# A helical minibinder against a bacterial DUF4352 protein

The target is a bacterial protein containing a DUF4352 domain, and the sequence used may cover only part of it. The binding site combines helices, strands and connecting loops, and offers both nonpolar and charged side chains.

Target sequence: MKKALLHATLVLLTGLCSFHSGLYAADDDKQVYTDKEVYLRFIQLTPRQIGSFYEGREFKKAAVDKLMAACYVTVIIKNKSEDFLWVDINQWEFLQKGKKIKQLDNAYWKKQWDEIKLKQAHRSTFGWTLMPAERNLYPQEDVGGRIPIPMQTEPFSVVLNFPTGENKQGKMKSVKIDNVICKQDENN

Starting binder, 67 residues: DEKEAKKKDLEAQLKALQAELAKVQAERKAAKKSGNVSEDQEEALAFDEFIIFQRIQEVRRKLAELQ

All structures here are computed, and each outcome reflects a prediction of the interface, not a binding measurement. Each design is built from, and compared with, the best one so far, called the reference. Changes always refer to the binder, which meets the target through two helices.

## Polar edges of the interface

Design 1 makes Asp40Ser and Arg61Lys, both in the second helix, and scores level with the reference. Position 40 trades a salt bridge with target Lys183 for a hydrogen bond to target Gln49. Position 61, previously near the like-charged target Arg135, has no lasting contact as lysine. Neither change is kept.

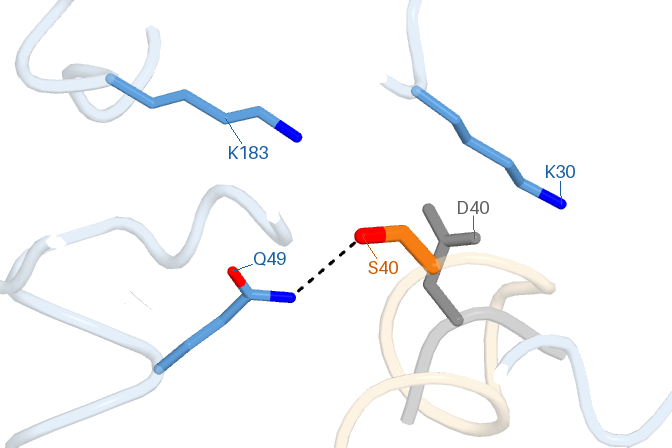
Asp40Ser near target Lys30, Gln49 and Lys183, with the old side chain gray, the new one orange and target residues blue. Dashes in these pictures mark polar contacts in a single prediction; some don't hold up in repeat predictions, and the text doesn't count them.

Design 2 combines Leu17Ile, Glu39Arg and Arg61Leu and scores about the same as the reference. In the first helix, Ile17 rests against target Trp128 as leucine did. Arg39 gains a salt bridge with target Asp27, and Leu61 meets target Leu10. The binder shifts, however, and its Ile51 and Ile52 leave Trp128, so gains and losses may cancel. The reference stands.

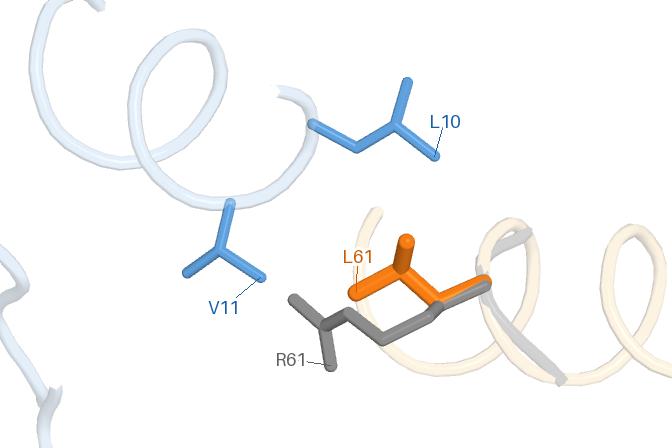
Arg61Leu near target Leu10 and Val11, with the old binder laid onto the new pose.

Design 3, with Glu27Trp, Ala44Tyr and Gln54Tyr, scores far below the reference. Large aromatics replace a salt bridge to target Arg57, a small residue beside target Leu45 and Gln49, and a hydrogen bond to target Asp142. Crowding or lost polar pairing could be responsible, but the model cannot place the binder reliably.

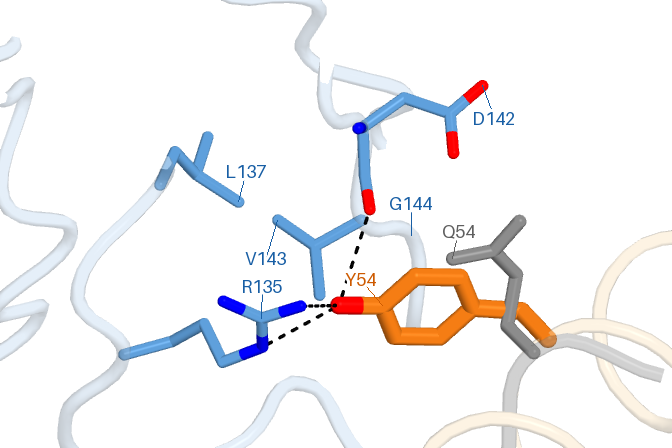
Gln54Tyr near target Arg135, Asp142 and Val143.

Design 4 introduces Lys23Arg, Glu39Asp and Glu43Gln and scores on a par with the reference. Lys23 hydrogen-bonded to the backbone of target Gly56, whereas Arg23 only brings its positive charge near target Arg57. Gln43 gives up a salt bridge with target Lys30, and position 39 stays unengaged. These lost contacts appear dispensable, and the starting binder remains the reference.

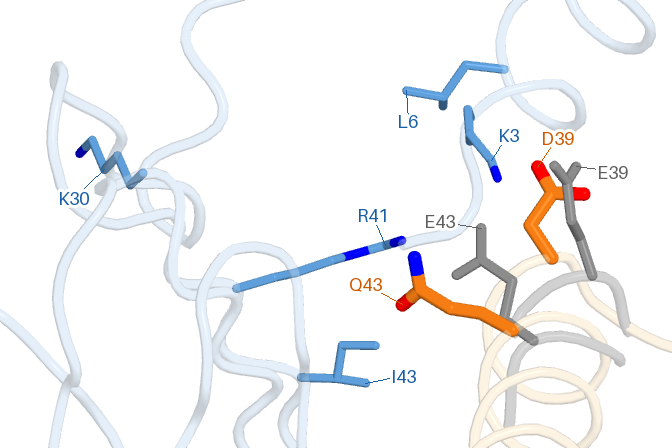
Glu43Gln and Glu39Asp near target Lys30, Arg41 and Ile43.

## The central nonpolar surface

Design 5 carries Gln13Glu, Glu20Leu and Phe47Trp and scores above the reference. Position 13, previously free, now lies against target Trp128 and hydrogen-bonds to it. Leu20 gives up polar bonds to target Arg57 and Thr125 and nestles against Arg57 and Trp128. Trp47 retains the phenylalanine's contacts with target Ile43 and Ile76, and reaches Arg41 in place of Thr74. The pose adjusts, pairing binder Arg61 with target Glu141. Better coverage of nonpolar surface may explain the gain, though no single change can be credited. All three carry forward.

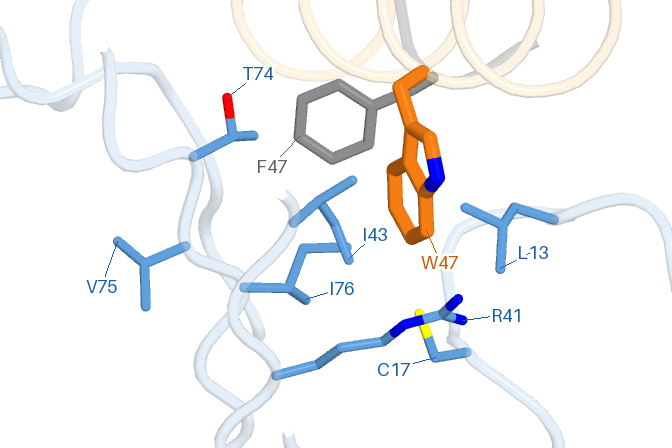
Phe47Trp near target Arg41, Ile43, Thr74 and Ile76.

Design 6 makes Lys29Glu, Asp40Ser and Asp48Tyr and scores far below the new reference. Position 29 is unengaged either way, and Ser40 loses a backbone hydrogen bond with target Gln49. Asp48 lay against target Phe53 and formed a salt bridge with target Arg146. Tyr48 contacts target Phe53, Arg57 and Thr129 but cannot supply that charge, and the binder adopts a different pose. Since Ser40 was tolerated earlier, tyrosine is the likelier cause.

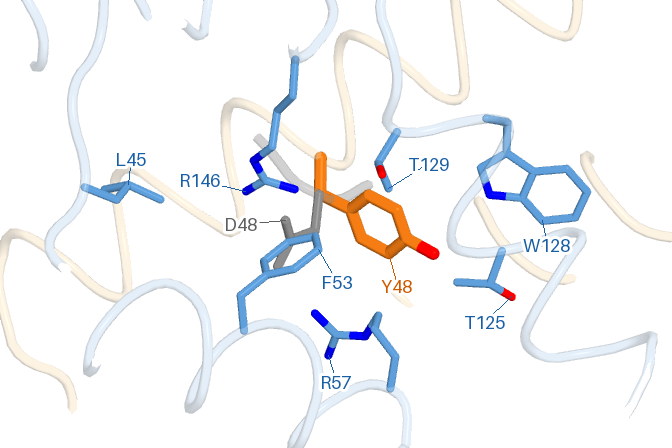
Asp48Tyr near target Phe53, Arg57, Thr129 and Arg146.

Design 7, with Lys23Gln, Asp48Tyr and Ile51Val, also scores far below the reference. Position 23 has no stable partner before or after, and Tyr48 again lacks the Arg146 bridge. Ile51 fitted against target Thr129 and Gly145, which the shorter valine only grazes. The binder shifts, pulling its Leu20 off target Arg57. Both the lost charge and the looser fit could contribute.

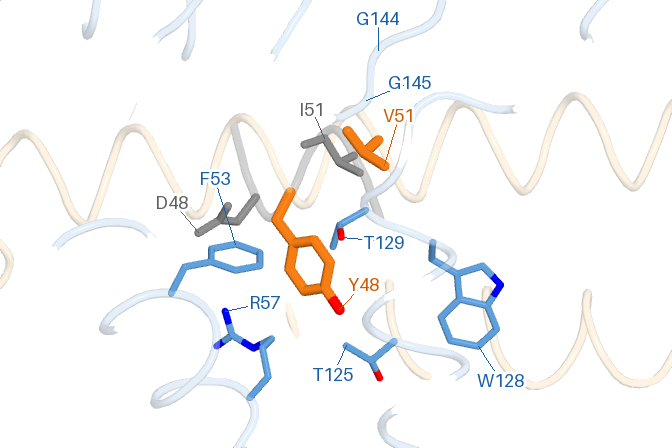
Asp48Tyr and Ile51Val near target Phe53, Trp128, Thr129 and Gly145.

## The Trp128 region and the Gln49 edge

Design 8 combines Val24Asp, Glu27Gln and Arg55His and falls far below the reference. Asp24 takes over the salt bridge with target Arg57, while Gln27 hydrogen-bonds to that arginine and to the backbone of target Ser52. Arg55 had bonded to the backbone of target Trp128, Leu130 and Gly144 while lying against Trp128 and Pro132. In the shifted pose, histidine reaches only Trp128. Arginine's length and multiple hydrogen-bond donors probably suit this cluster of backbone carbonyls better.

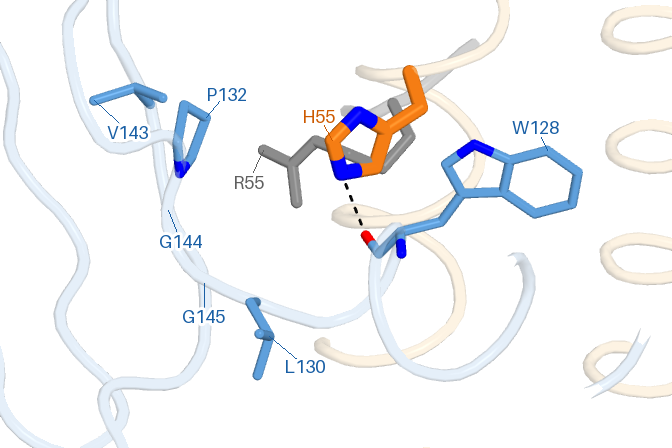
Arg55His near target Trp128, Leu130, Pro132 and Gly144.

Design 9 introduces Asp40Glu, Glu43His and Ile51Val and scores far below the reference. The original residues provided a backbone hydrogen bond with target Gln49, salt bridges with target Lys30 and Arg41, and packing against target Thr129 and Gly145, respectively. No dependable pose emerges. Val51 recurs from Design 7, which casts suspicion on it without isolating it.

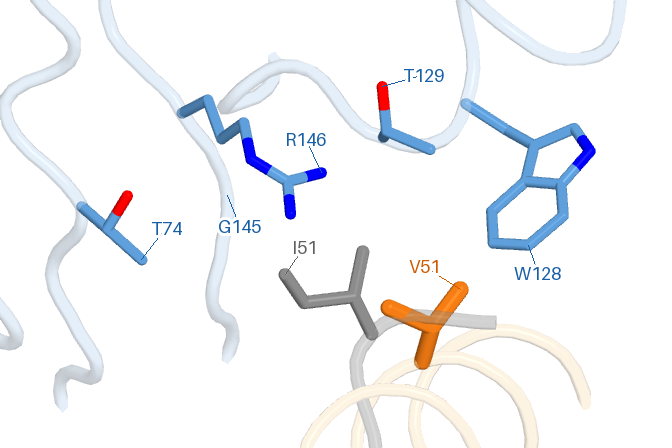
Ile51Val near target Trp128, Thr129 and Gly145.

Design 10 pairs Lys7Arg with Gln41Asp and scores above the reference. Position 7 stays clear of the target. Gln41 only brushed target Gln49, whereas Asp41 hydrogen-bonds to it, and neighboring binder Asp40 gains a hydrogen bond to Gln49 too. Short acidic side chains are good partners for an amide, making this edge the plausible source of the gain. Both changes carry forward.

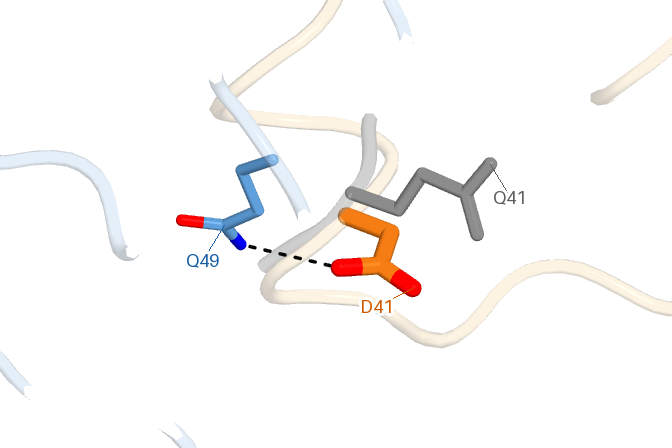
Gln41Asp beside target Gln49.

Design 11 makes Glu13Gln, Leu17Met and Asp48Tyr, and its score is far below the reference. Gln13 and Met17 still touch target Trp128, but the hydrogen bond from position 13 disappears. Tyr48 once more trades the Arg146 bridge for packing, and in the shifted pose binder Asp41 loses target Gln49. The tyrosine's added contacts seem a poor substitute for the charge pair.

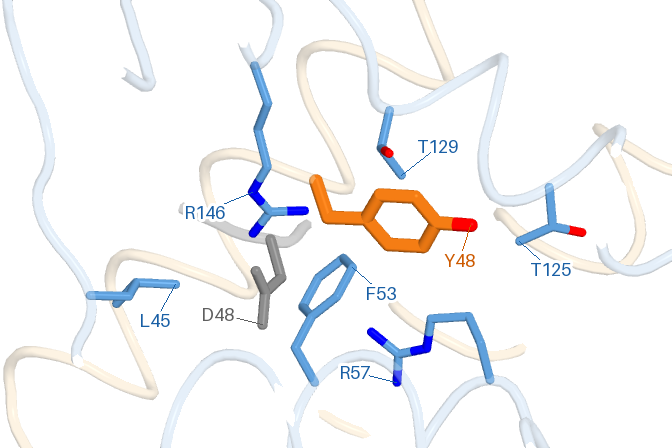
Asp48Tyr near target Phe53, Arg57, Thr129 and Arg146.

Design 12, with Leu17Gln and Arg55Trp, scores far below the reference. Polar Gln17 hardly reaches the target Trp128 ring that leucine covered. Trp55 lies against that ring but makes none of arginine's backbone hydrogen bonds. The binder shifts, and its Glu13 and Ala16 also leave Trp128. As with histidine, a ring at position 55 appears unable to replace the hydrogen-bond network, although Gln17 may share the blame.

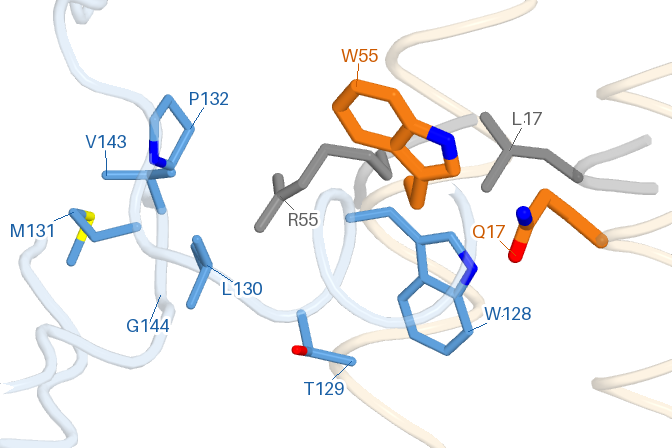
Arg55Trp and Leu17Gln near target Trp128, Leu130, Pro132 and Gly144.

## Contacts along both helices

Design 13 pairs Lys23Gln with Glu58Asp and scores above the reference. Lys23 had no lasting partner, while neutral Gln23 hydrogen-bonds to target Arg57 and removes a positive charge from its vicinity. Asp58 preserves the salt bridge with target Arg135 using a shorter, less flexible side chain. Either could help, and both carry forward. Gln23 is therefore unlikely to explain the drop in Design 7.

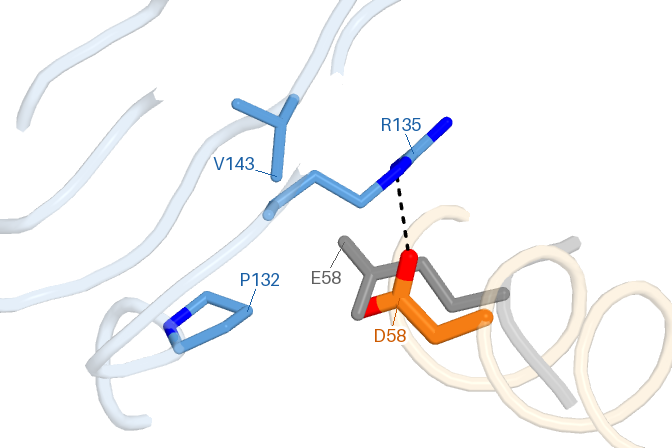
Glu58Asp near target Pro132, Arg135 and Val143.

Design 14 combines Leu17Ile, Gln23Ala and Asp48Pro and lands far below the reference. Ile17 keeps its contact with target Trp128, but Ala23 loses the bond to target Arg57. Pro48 touches target Phe53 without pairing with Arg146, and proline may also distort the helix. The pose shifts, separating binder Asp40 from target Gln49 and Lys183. Like tyrosine, proline removes the negative charge, a plausible common cause.

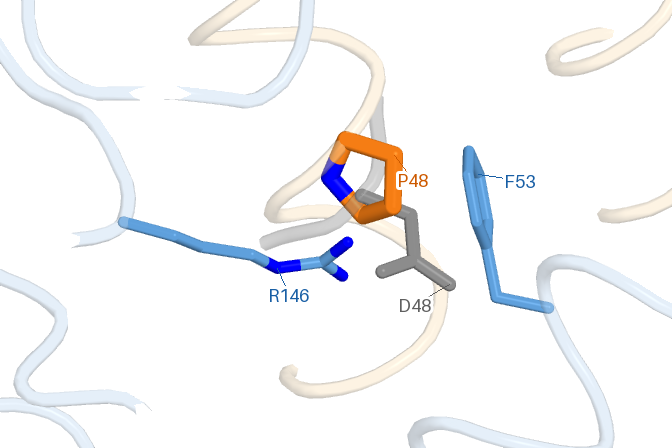
Asp48Pro near target Phe53 and Arg146.

Design 15 introduces Glu13Tyr and Phe53Tyr and scores below the reference. Tyr13 makes only glancing contact with target Trp128, where glutamate both packed and hydrogen-bonded. Binder Phe53 rested against target Phe19 and His20, but tyrosine holds no lasting contact there, perhaps because its hydroxyl fits poorly.

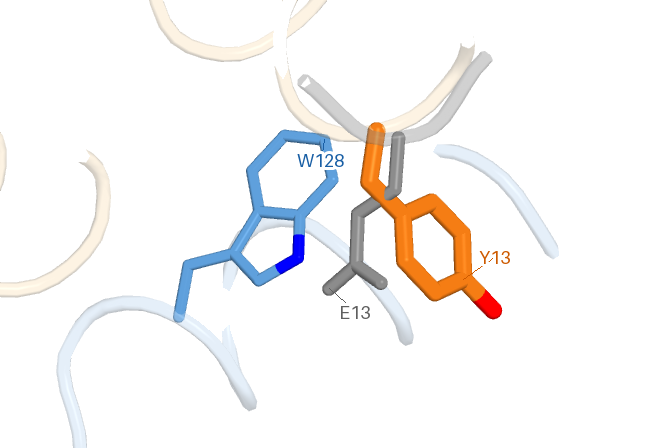
Glu13Tyr beside target Trp128.

Design 16 makes Asp41Glu and Arg61Tyr and scores below the reference. Asp41 formed a salt bridge with target Arg48 as well as its hydrogen bond to Gln49. The longer glutamate keeps neither in the shifted pose, suggesting that reach matters along with charge. Tyr61 escapes the like charge of target Arg135 but forfeits the salt bridge with target Glu141.

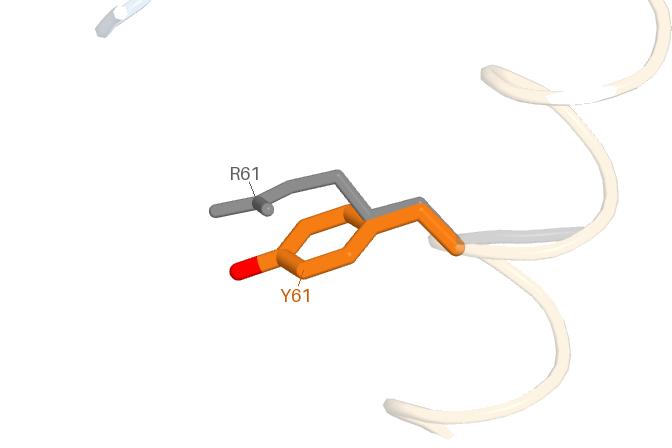
Arg61Tyr, with the old binder laid onto the new pose and no target residue close enough to be drawn.

Design 17, with Leu17Tyr and Ile52Leu, scores far below the reference. Leu17 had covered target Trp128, and Ile52 had rested on target Phe53. A bulkier ring or altered branching might disturb that fit, but the predicted pose is too uncertain to supply an explanation.

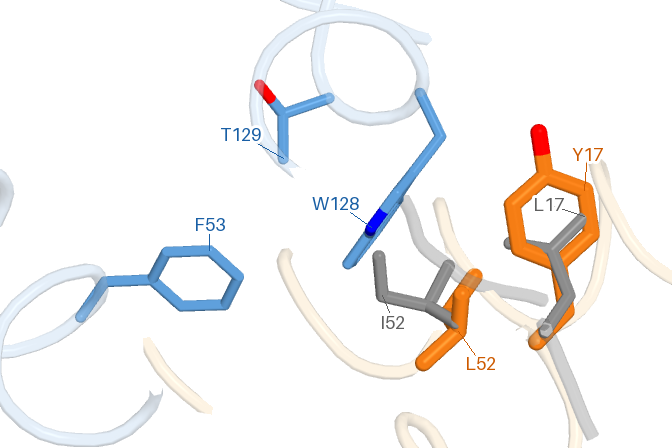
Ile52Leu and Leu17Tyr near target Phe53, Trp128 and Thr129.

## The final complex

Design 13 is the best overall. It scores far above the starting binder and has a confidently predicted interface, carrying Lys7Arg, Gln13Glu, Glu20Leu, Lys23Gln, Gln41Asp, Phe47Trp and Glu58Asp.

Final sequence: DEKEAKRKDLEAELKALQALLAQVQAERKAAKKSGNVSEDDEEALAWDEFIIFQRIQDVRRKLAELQ

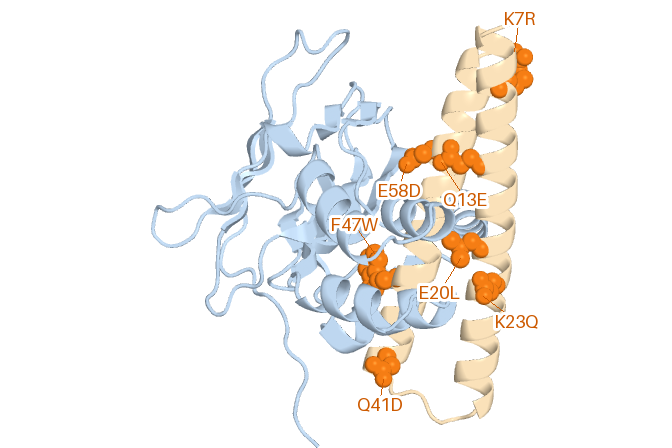
The final complex, with the target pale blue, the binder pale orange and side chains that differ from the start as orange spheres.

## What the target wants from a binder

The predictions favor a nonpolar center held by well-placed polar side chains, though the changes came in groups and individual roles are inferred. The clearest preferences are binder Asp48, pairing with target Arg146, and binder Arg55, bonding to the backbone of target Trp128, Leu130 and Gly144.

Target Trp128 is best covered by binder Glu13 and aliphatic side chains at positions 17 and 20. On the second helix, the favored packing uses Trp47 against target Ile43 and Ile76, Ile51 against target Thr129 and Gly145, Ile52 against target Phe53, and binder Phe53 against target Phe19 and His20.

At the edges, target arginines suit acidic or neutral polar partners: binder Gln23 and Glu27 for Arg57, Asp41 for Arg48 and nearby Gln49, and Asp58 for Arg135.

The predictions argue against tyrosine or proline at binder position 48, rings at 55 and, less firmly, valine at 51 or glutamate at 41. Every design that swaps a polar contact for tyrosine scores below its reference, so extra bulk appears no substitute for the right charge and reach.